# Recognizing a mixed hydrophobic and charged surface on ribonuclease P protein

The protein component of ribonuclease P from Sporocytophaga poses a problem of mixed chemistry. Its site combines hydrophobic side chains from a helix and adjoining strands with serine hydroxyls and a lysine-bearing loop. A binder must cover the nonpolar surface while leaving the polar groups either a partner or access to water.

Target sequence: MKATLPSEERLKSIKFIEELFKRGSSYFLHPFKIVYLADKKDNRVPPKILVSVPKKSFKRAVDRNLLKRRIKEAYRKNKSGIFSSPDIVMPSHLAIIYIGKDKLDFDTIEKKLILILNRLKST

Starting design, an 86-residue minibinder: MSEEEIEEEIRRSIRRLKELIENEEIDEEETEELFSELLKKIRKPDEEYIDLYLYAFMARWFFRNGEDIKEFREAVEFLAADFDID

Modelled complex:
């Protein structure tokens, strides 16, 4: 039996995107574009994240899913170290978009992700 | 309105956006109306539309900020590719 998404979860995903672009900011560092909303919510709550790999660059689903998995693992591995820094304002909403055209390996993805997330420091 | 009719209207809106960009005929009122109609139609309870929703919002956001047409064009291309539009 194929699991269906409850309508409330899909509405929450739509609300996630609507909130993100209400007052969001963006940064670019190849291969990533991030869009995030830093608000004054409880910093103990981790960000809601969305990882997107556009079909424009990778037509095969297996390639997109591989990159999504690498990005999600790199994020999970490093988020505590990055967001524990007092210089970083933890976002409430974070979209990570892979805009690169190459299937980068995990080590490169991890290094670049750390770099772009460090841009969330207070300016 | 049937799901197929909604999808075809979405495709028409995306094709029109691409056409405006390619012909360098971007009109602010028409483009805002296309985004308003598009976003109403892609507000569906289906997880495969979540990336489409993201790219549509991204395209409108870059259009409204007005700093670089290249980012607006890129977002429209992500949107079009998600619908298999050349």
């Amino acid at each position: 039996m194929k699991a269906t998404l409850p309508s409330e979860e899909r509405l929450k995903s739509i609300k996630f995107i609507e909130e993100l672009f209400k007052r969001g900011s963006s940064y670019f560092l190849h291969p990533f574009k991030i869009v995030y909303l830093a608000d004054k919510k409880d910093n103990r709550v981790p960000p809601k994240i969305l990882v997107s790999v556009p079909k424009k660059s990778f037509k095969r689903a297996v390639d997109r899913n591989l990159l999504k998995r690498r990005i999600k693992e790199a994020y999970r591995k490093n988020k505590s170290g990055i967001f524990s820094s007092p210089d970083i304002v933890m976002p409430s909403h974070l979209a990570i978009i892979y805009i690169g055209k190459d299937k980068l390996d995990f080590d490169t993805i991890e290094k670049k992700l750390i770099l772009i997330l460090n841009r969330l420091k207070s300016t | 309105m049937s799901e197929e009719e909604i999808e075809e209207e979405i495709r028409r809106s995306i094709r029109r956006l691409k056409e405006l960009i390619e012909n360098e005929e971007i009109d602010e009122e028409e483009t805002e109306e296309l985004f308003s109609e598009l976003l109403k139609k892609i507000r569906k309870p289906d997880e495969e539309y979540i990336d489409l929703y993201l790219y549509a919002f991204m395209a409108r956001w870059f259009f409204r900020n007005g700093e670089d047409i290249k980012e607006f064009r890129e977002a429209v291309e992500f949107l079009a590719a998600d619908f298999d539009i050349d």

All structures and outcomes described here are computed predictions, with no experimental measurement behind them. The binder meets the target through helices 3 and 4 and nearby loops. Each mutant is made from, and compared with, the working design, meaning the best one so far.

## Helix 3 and the target's strands

Binder Leu54 rests against the target's Phe21, Leu50 and Ile97. The mutation Leu54→Ile is expected to reduce affinity greatly, and leucine stays. The mutant cannot be placed reliably on the target, so its contacts are unknown. Branching next to the backbone may suit this helical position poorly.

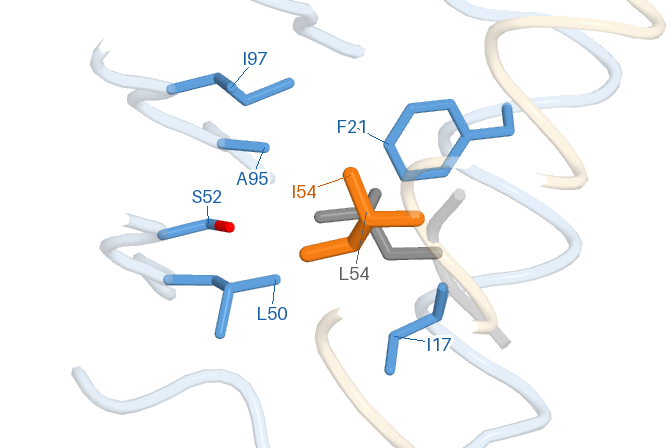
Binder Leu54→Ile, with the old side chain in gray, the new one in orange, and target residues including Phe21, Leu50 and Ile97 in blue. Each close-up shows one of several predicted models, with close polar atoms joined by dashes; only those that persist from model to model count as bonds in the text.

Leu54→Met offers the same hydrophobic cluster a longer, unbranched side chain. Predicted affinity falls, less steeply than with isoleucine, and the mutant is set aside. Its bound arrangement is also uncertain, but the two results suggest that leucine's shape matters as well as its hydrophobicity.

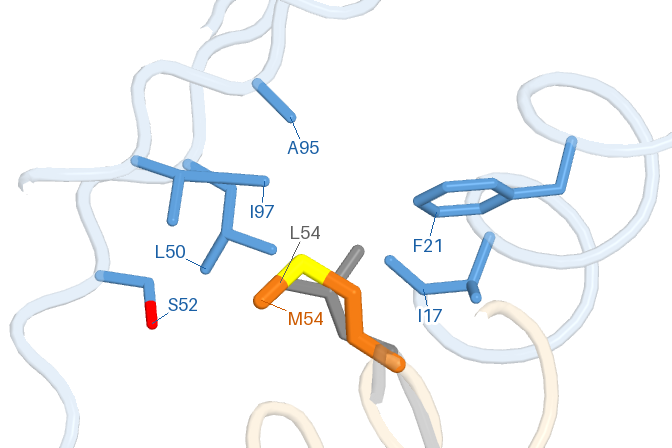
Binder Leu54→Met among target residues including Phe21, Leu50 and Ile97.

Tyr55→Leu replaces a binder side chain that hydrogen-bonds to target Ser52 and lies against Pro54. A large reduction in affinity is expected, so tyrosine remains. No dependable model of the complex emerges, and because ring and hydroxyl disappear together, this mutant cannot separate their roles.

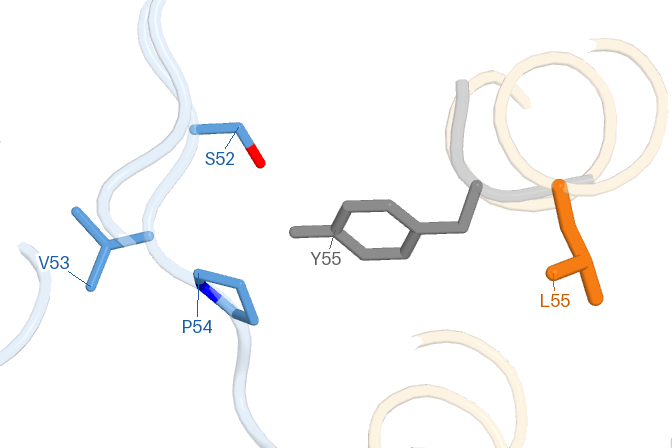
Binder Tyr55→Leu, laid onto the earlier design's pose, with target Ser52, Val53 and Pro54.

## Helix 4 and the charged margins

Binder Ala81 sits against target Lys56, and Ala81→Glu lengthens it and adds negative charge. The mutation is expected to reduce affinity sharply and is dropped. The mutant's contacts cannot be trusted, though one possibility is that glutamate needs more room than exists here, whatever its attraction to lysine.

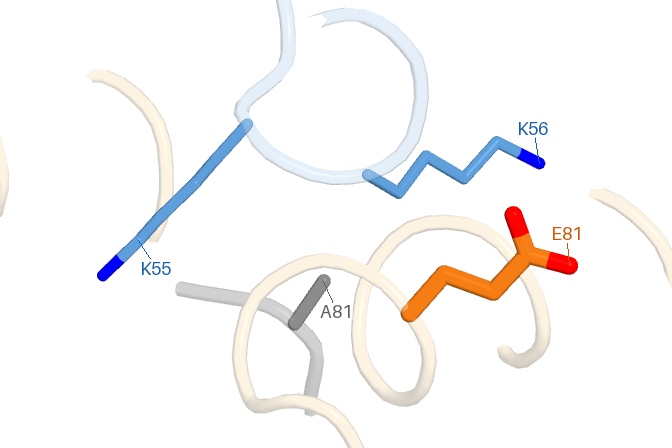
Binder Ala81→Glu beside target Lys55 and Lys56.

Next door, binder Asp82 only grazes target Lys55. Asp82→Glu is expected to enhance affinity, and it enters the working design. Glu82 now lies against Lys55, while binder Pro45 loses its packing with target Arg10. The extra methylene probably lets the same charge reach the lysine more easily.

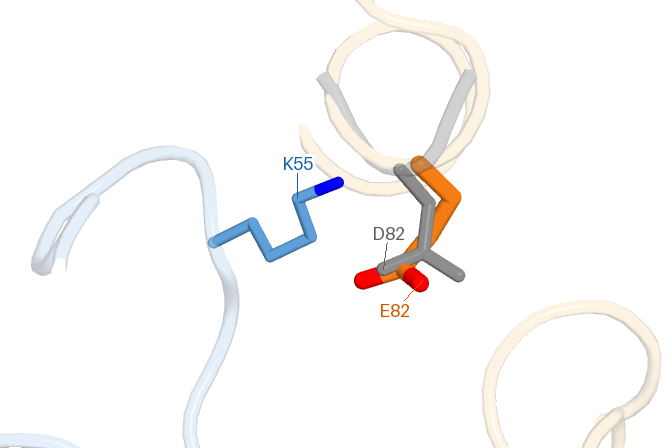
Binder Asp82→Glu with target Lys55.

Glu77→Val removes an acidic binder side chain that leans on target Lys56. The prediction is reduced affinity, and glutamate is retained. Valine still touches Lys56, so the cost may come from lost charge attraction or from valine's weaker preference for helices.

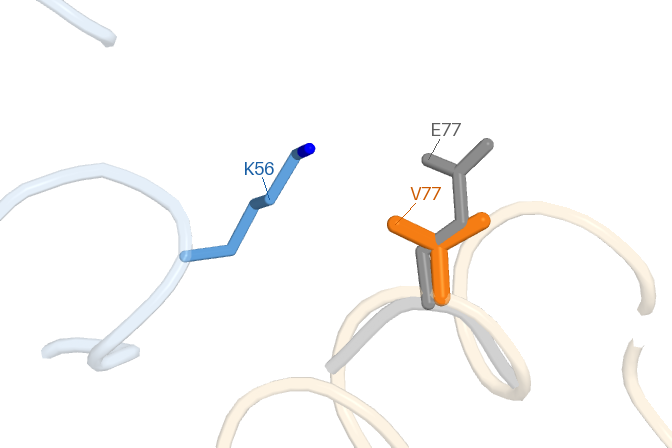
Binder Glu77→Val with target Lys56.

In the loop before helix 3, binder Arg43 forms a salt bridge with target Glu18. Arg43→Lys leaves expected affinity about the same and is not adopted. Lysine gives up the bridge and merely brushes target Ile14, and binder Trp61 loses contact with target Ser25. The bridge may contribute little overall, as is common for ion pairs that compete with water.

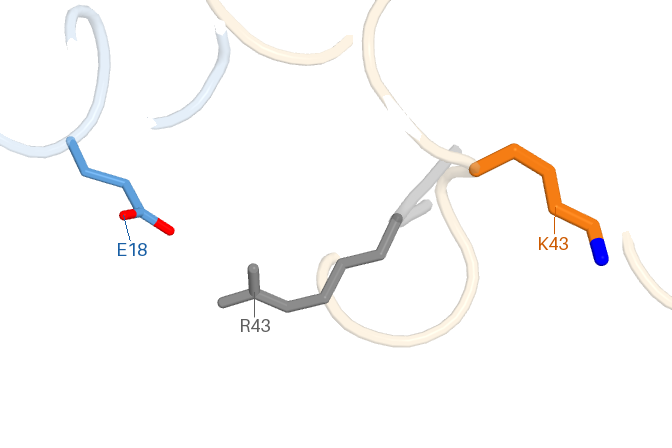
Binder Arg43→Lys with target Glu18.

Back on helix 4, binder Phe78 fits against target Pro54, Lys56 and Ile99. Adding a hydroxyl through Phe78→Tyr is expected to reduce affinity, so phenylalanine stays. Tyrosine keeps Pro54 and Lys56 but loses Ile99, and binder Met58 parts from target Ile97. A polar tip may be awkward in this largely nonpolar niche.

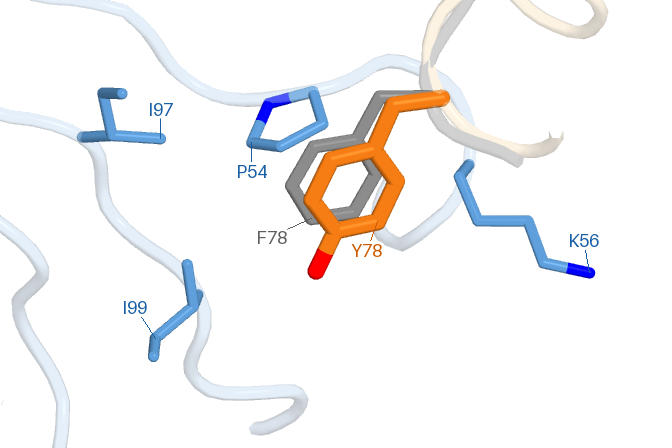
Binder Phe78→Tyr with target Pro54, Lys56, Ile97 and Ile99.

Ala81→Val enlarges a binder residue that now touches both Lys55 and Lys56 of the target. Modelled affinity drops greatly, and the mutant is discarded. Valine contacts the same lysines, so the contacts alone do not explain the loss. Taken with the glutamate result, it suggests that bulk is unwelcome here.

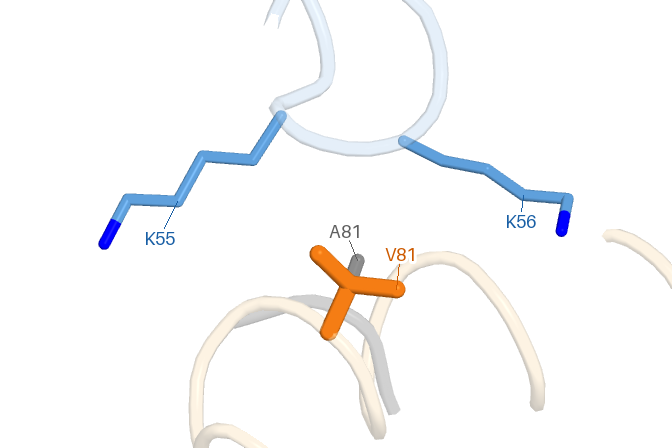
Binder Ala81→Val beside target Lys55 and Lys56.

Ala81→Gly removes the methyl group that meets those two lysines. Enhanced affinity is expected, and Gly81 joins Glu82 in the working design. Glycine makes only glancing contact with either lysine. Although it usually destabilizes helices, here it may let the target loop settle more comfortably against helix 4, which would fit the losses with both larger residues.

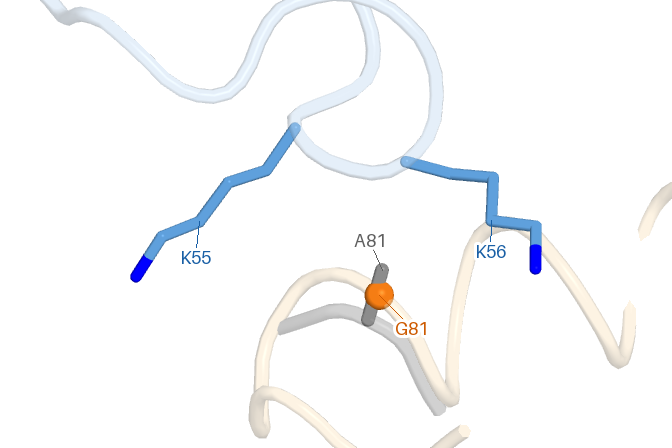
Binder Ala81→Gly beside target Lys55 and Lys56.

## The aromatic face of helix 3

Binder Phe62 lies along target Lys33. With Phe62→Tyr, expected affinity is essentially unchanged, and the working design keeps phenylalanine. Tyrosine hydrogen-bonds to Lys33, and binder Glu74 gains a salt bridge to the same lysine. These polar contacts may only repay the cost of displacing water.

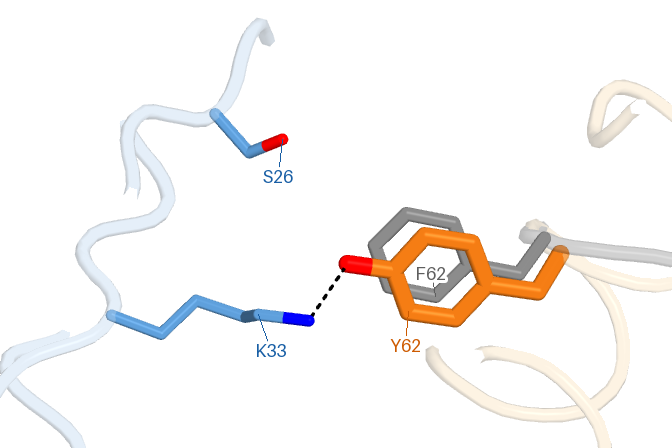
Binder Phe62→Tyr with target Ser26 and Lys33.

Trp61→Ser exchanges a binder indole that spans target Phe21, Gly24, Ser25 and Ser26 for a small polar group. This is expected to reduce affinity severely, and tryptophan stays. Serine scarcely reaches Phe21, and binder Met58 loses target Ile97, although binder Glu77 gains packing with target Lys56. The likely cause is the loss of the broad surface that the indole covers.

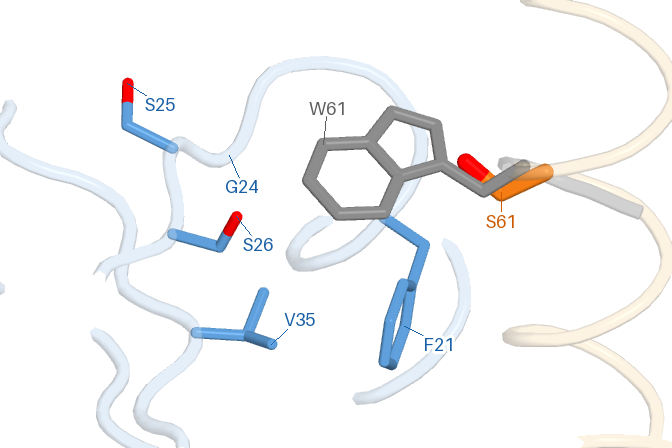
Binder Trp61→Ser with target Phe21, Gly24, Ser25, Ser26 and Val35.

One turn away, binder Phe57 contacts Ile17, Glu18 and Phe21 on the target helix. Phe57→His is expected to enhance affinity and is carried forward. Histidine keeps Ile17 and Phe21, while binder Tyr53 takes up contact with Glu18 and binder Pro45 meets target Leu11. Binder Ile50 loses target Ile17 and Leu50, and binder Leu54 loses target Ile97. A smaller, more polar ring may suit this border between hydrophobic and acidic surface, although the wider repacking leaves the cause uncertain.

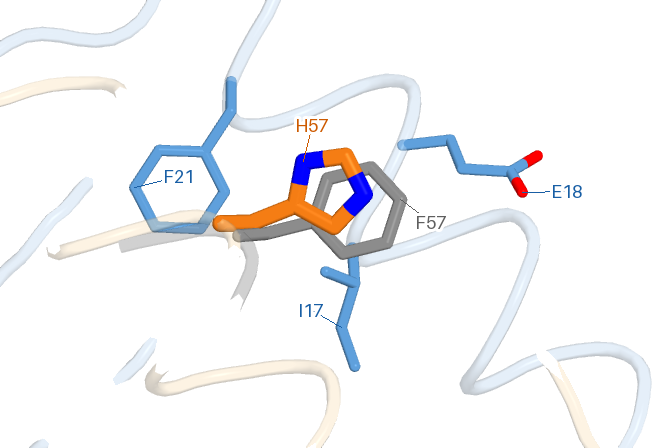
Binder Phe57→His with target Ile17, Glu18 and Phe21.

## Around target Pro54 and the start of helix 3

With Gly81 and His57 in place, binder Phe78 still meets target Pro54, Lys56 and Ile99, and Phe78→Tyr is tried in this setting. Affinity is again expected to fall, and the mutation is left out. This time tyrosine keeps all those partners, and binder Tyr55 gains target Ile97. Losing Ile99 therefore cannot explain both results, whereas a penalty for partly burying the hydroxyl could.

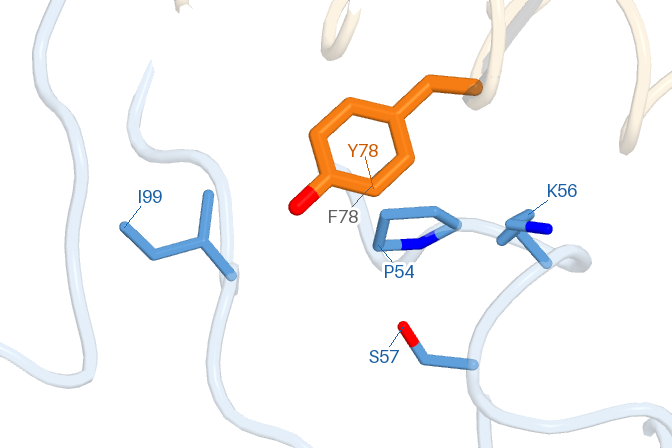
Binder Phe78→Tyr with target Pro54, Lys56, Ser57 and Ile99.

Glu48→Asp shortens a residue early in binder helix 3 that has no persistent contact with the target. It is expected to reduce affinity, so glutamate remains. Aspartate also lacks a steady partner. Elsewhere, binder Asp51 gains a salt bridge with target Lys68 and binder Trp61 reaches target Val35, while binder Arg43 and Pro45 lose target Ile14 and Leu11, respectively. These mixed changes give no clear explanation, but aspartate's lower helix propensity may disturb the helix and the preceding loop.

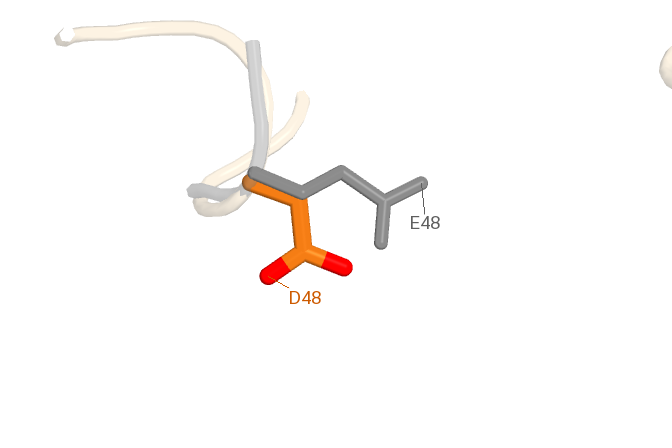
Binder Glu48→Asp, with no target residue near enough to be drawn.

Tyr55→Phe removes the hydroxyl from the binder residue that hydrogen-bonds to target Ser52 and rests on Pro54. Predicted affinity holds about level, and tyrosine is kept. Phenylalanine loses the hydrogen bond but touches target Pro54 and Ile97, and binder Leu54 regains Ile97. Set beside the leucine mutant, this suggests that the aromatic ring matters more than the hydroxyl.

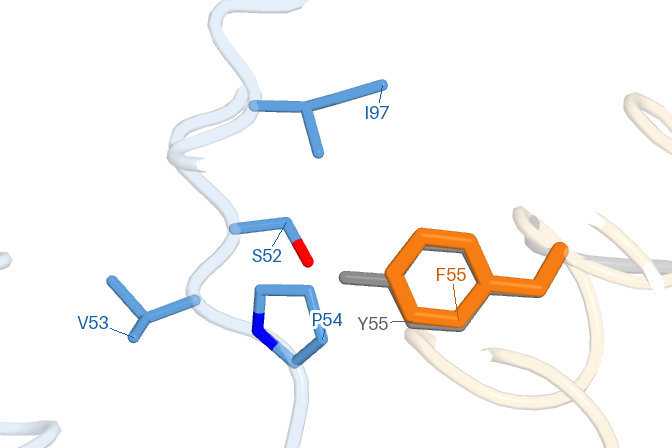
Binder Tyr55→Phe with target Ser52, Val53, Pro54 and Ile97.

## The interface as a whole

The best design carries Phe57→His, Ala81→Gly and Asp82→Glu. Together they are expected to enhance affinity greatly over the starting design, and the interface is modelled with confidence.

Final sequence: MSEEEIEEEIRRSIRRLKELIENEEIDEEETEELFSELLKKIRKPDEEYIDLYLYAHMARWFFRNGEDIKEFREAVEFLAGEFDID

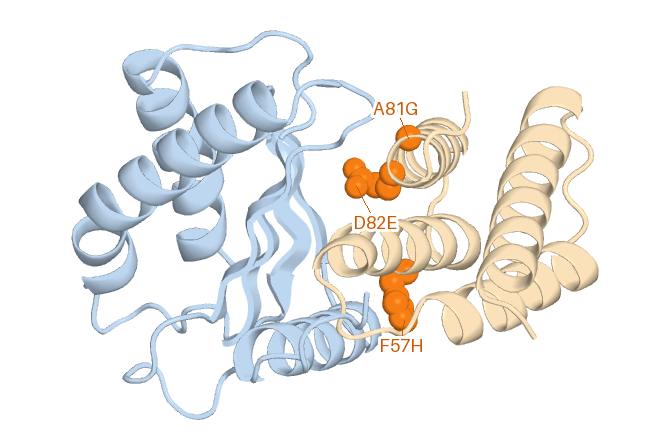
The whole final complex, with the target in pale blue, the binder in pale orange, and side chains that differ from the start as orange spheres.

The predictions favor a binder whose helix 3 carries the hydrophobic interface: leucine at 54 against target Ile17, Phe21 and Leu50, an aromatic ring at 55 against Pro54, and tryptophan at 61 across Phe21 and Gly24 to Ser26. Histidine is preferred to phenylalanine at 57, while position 62 accepts phenylalanine or tyrosine and position 43 accepts arginine or lysine.

On binder helix 4, they favor glutamates at 77 and 82, which in the final model form a salt bridge with target Lys56 and a hydrogen bond to the backbone of target Lys55, respectively. Phenylalanine at 78 and glycine at 81 complete this face. The predictions argue against isoleucine or methionine at 54, losing the rings at 55 or 61, valine at 77, a hydroxyl at 78, added bulk at 81, and aspartate at 48.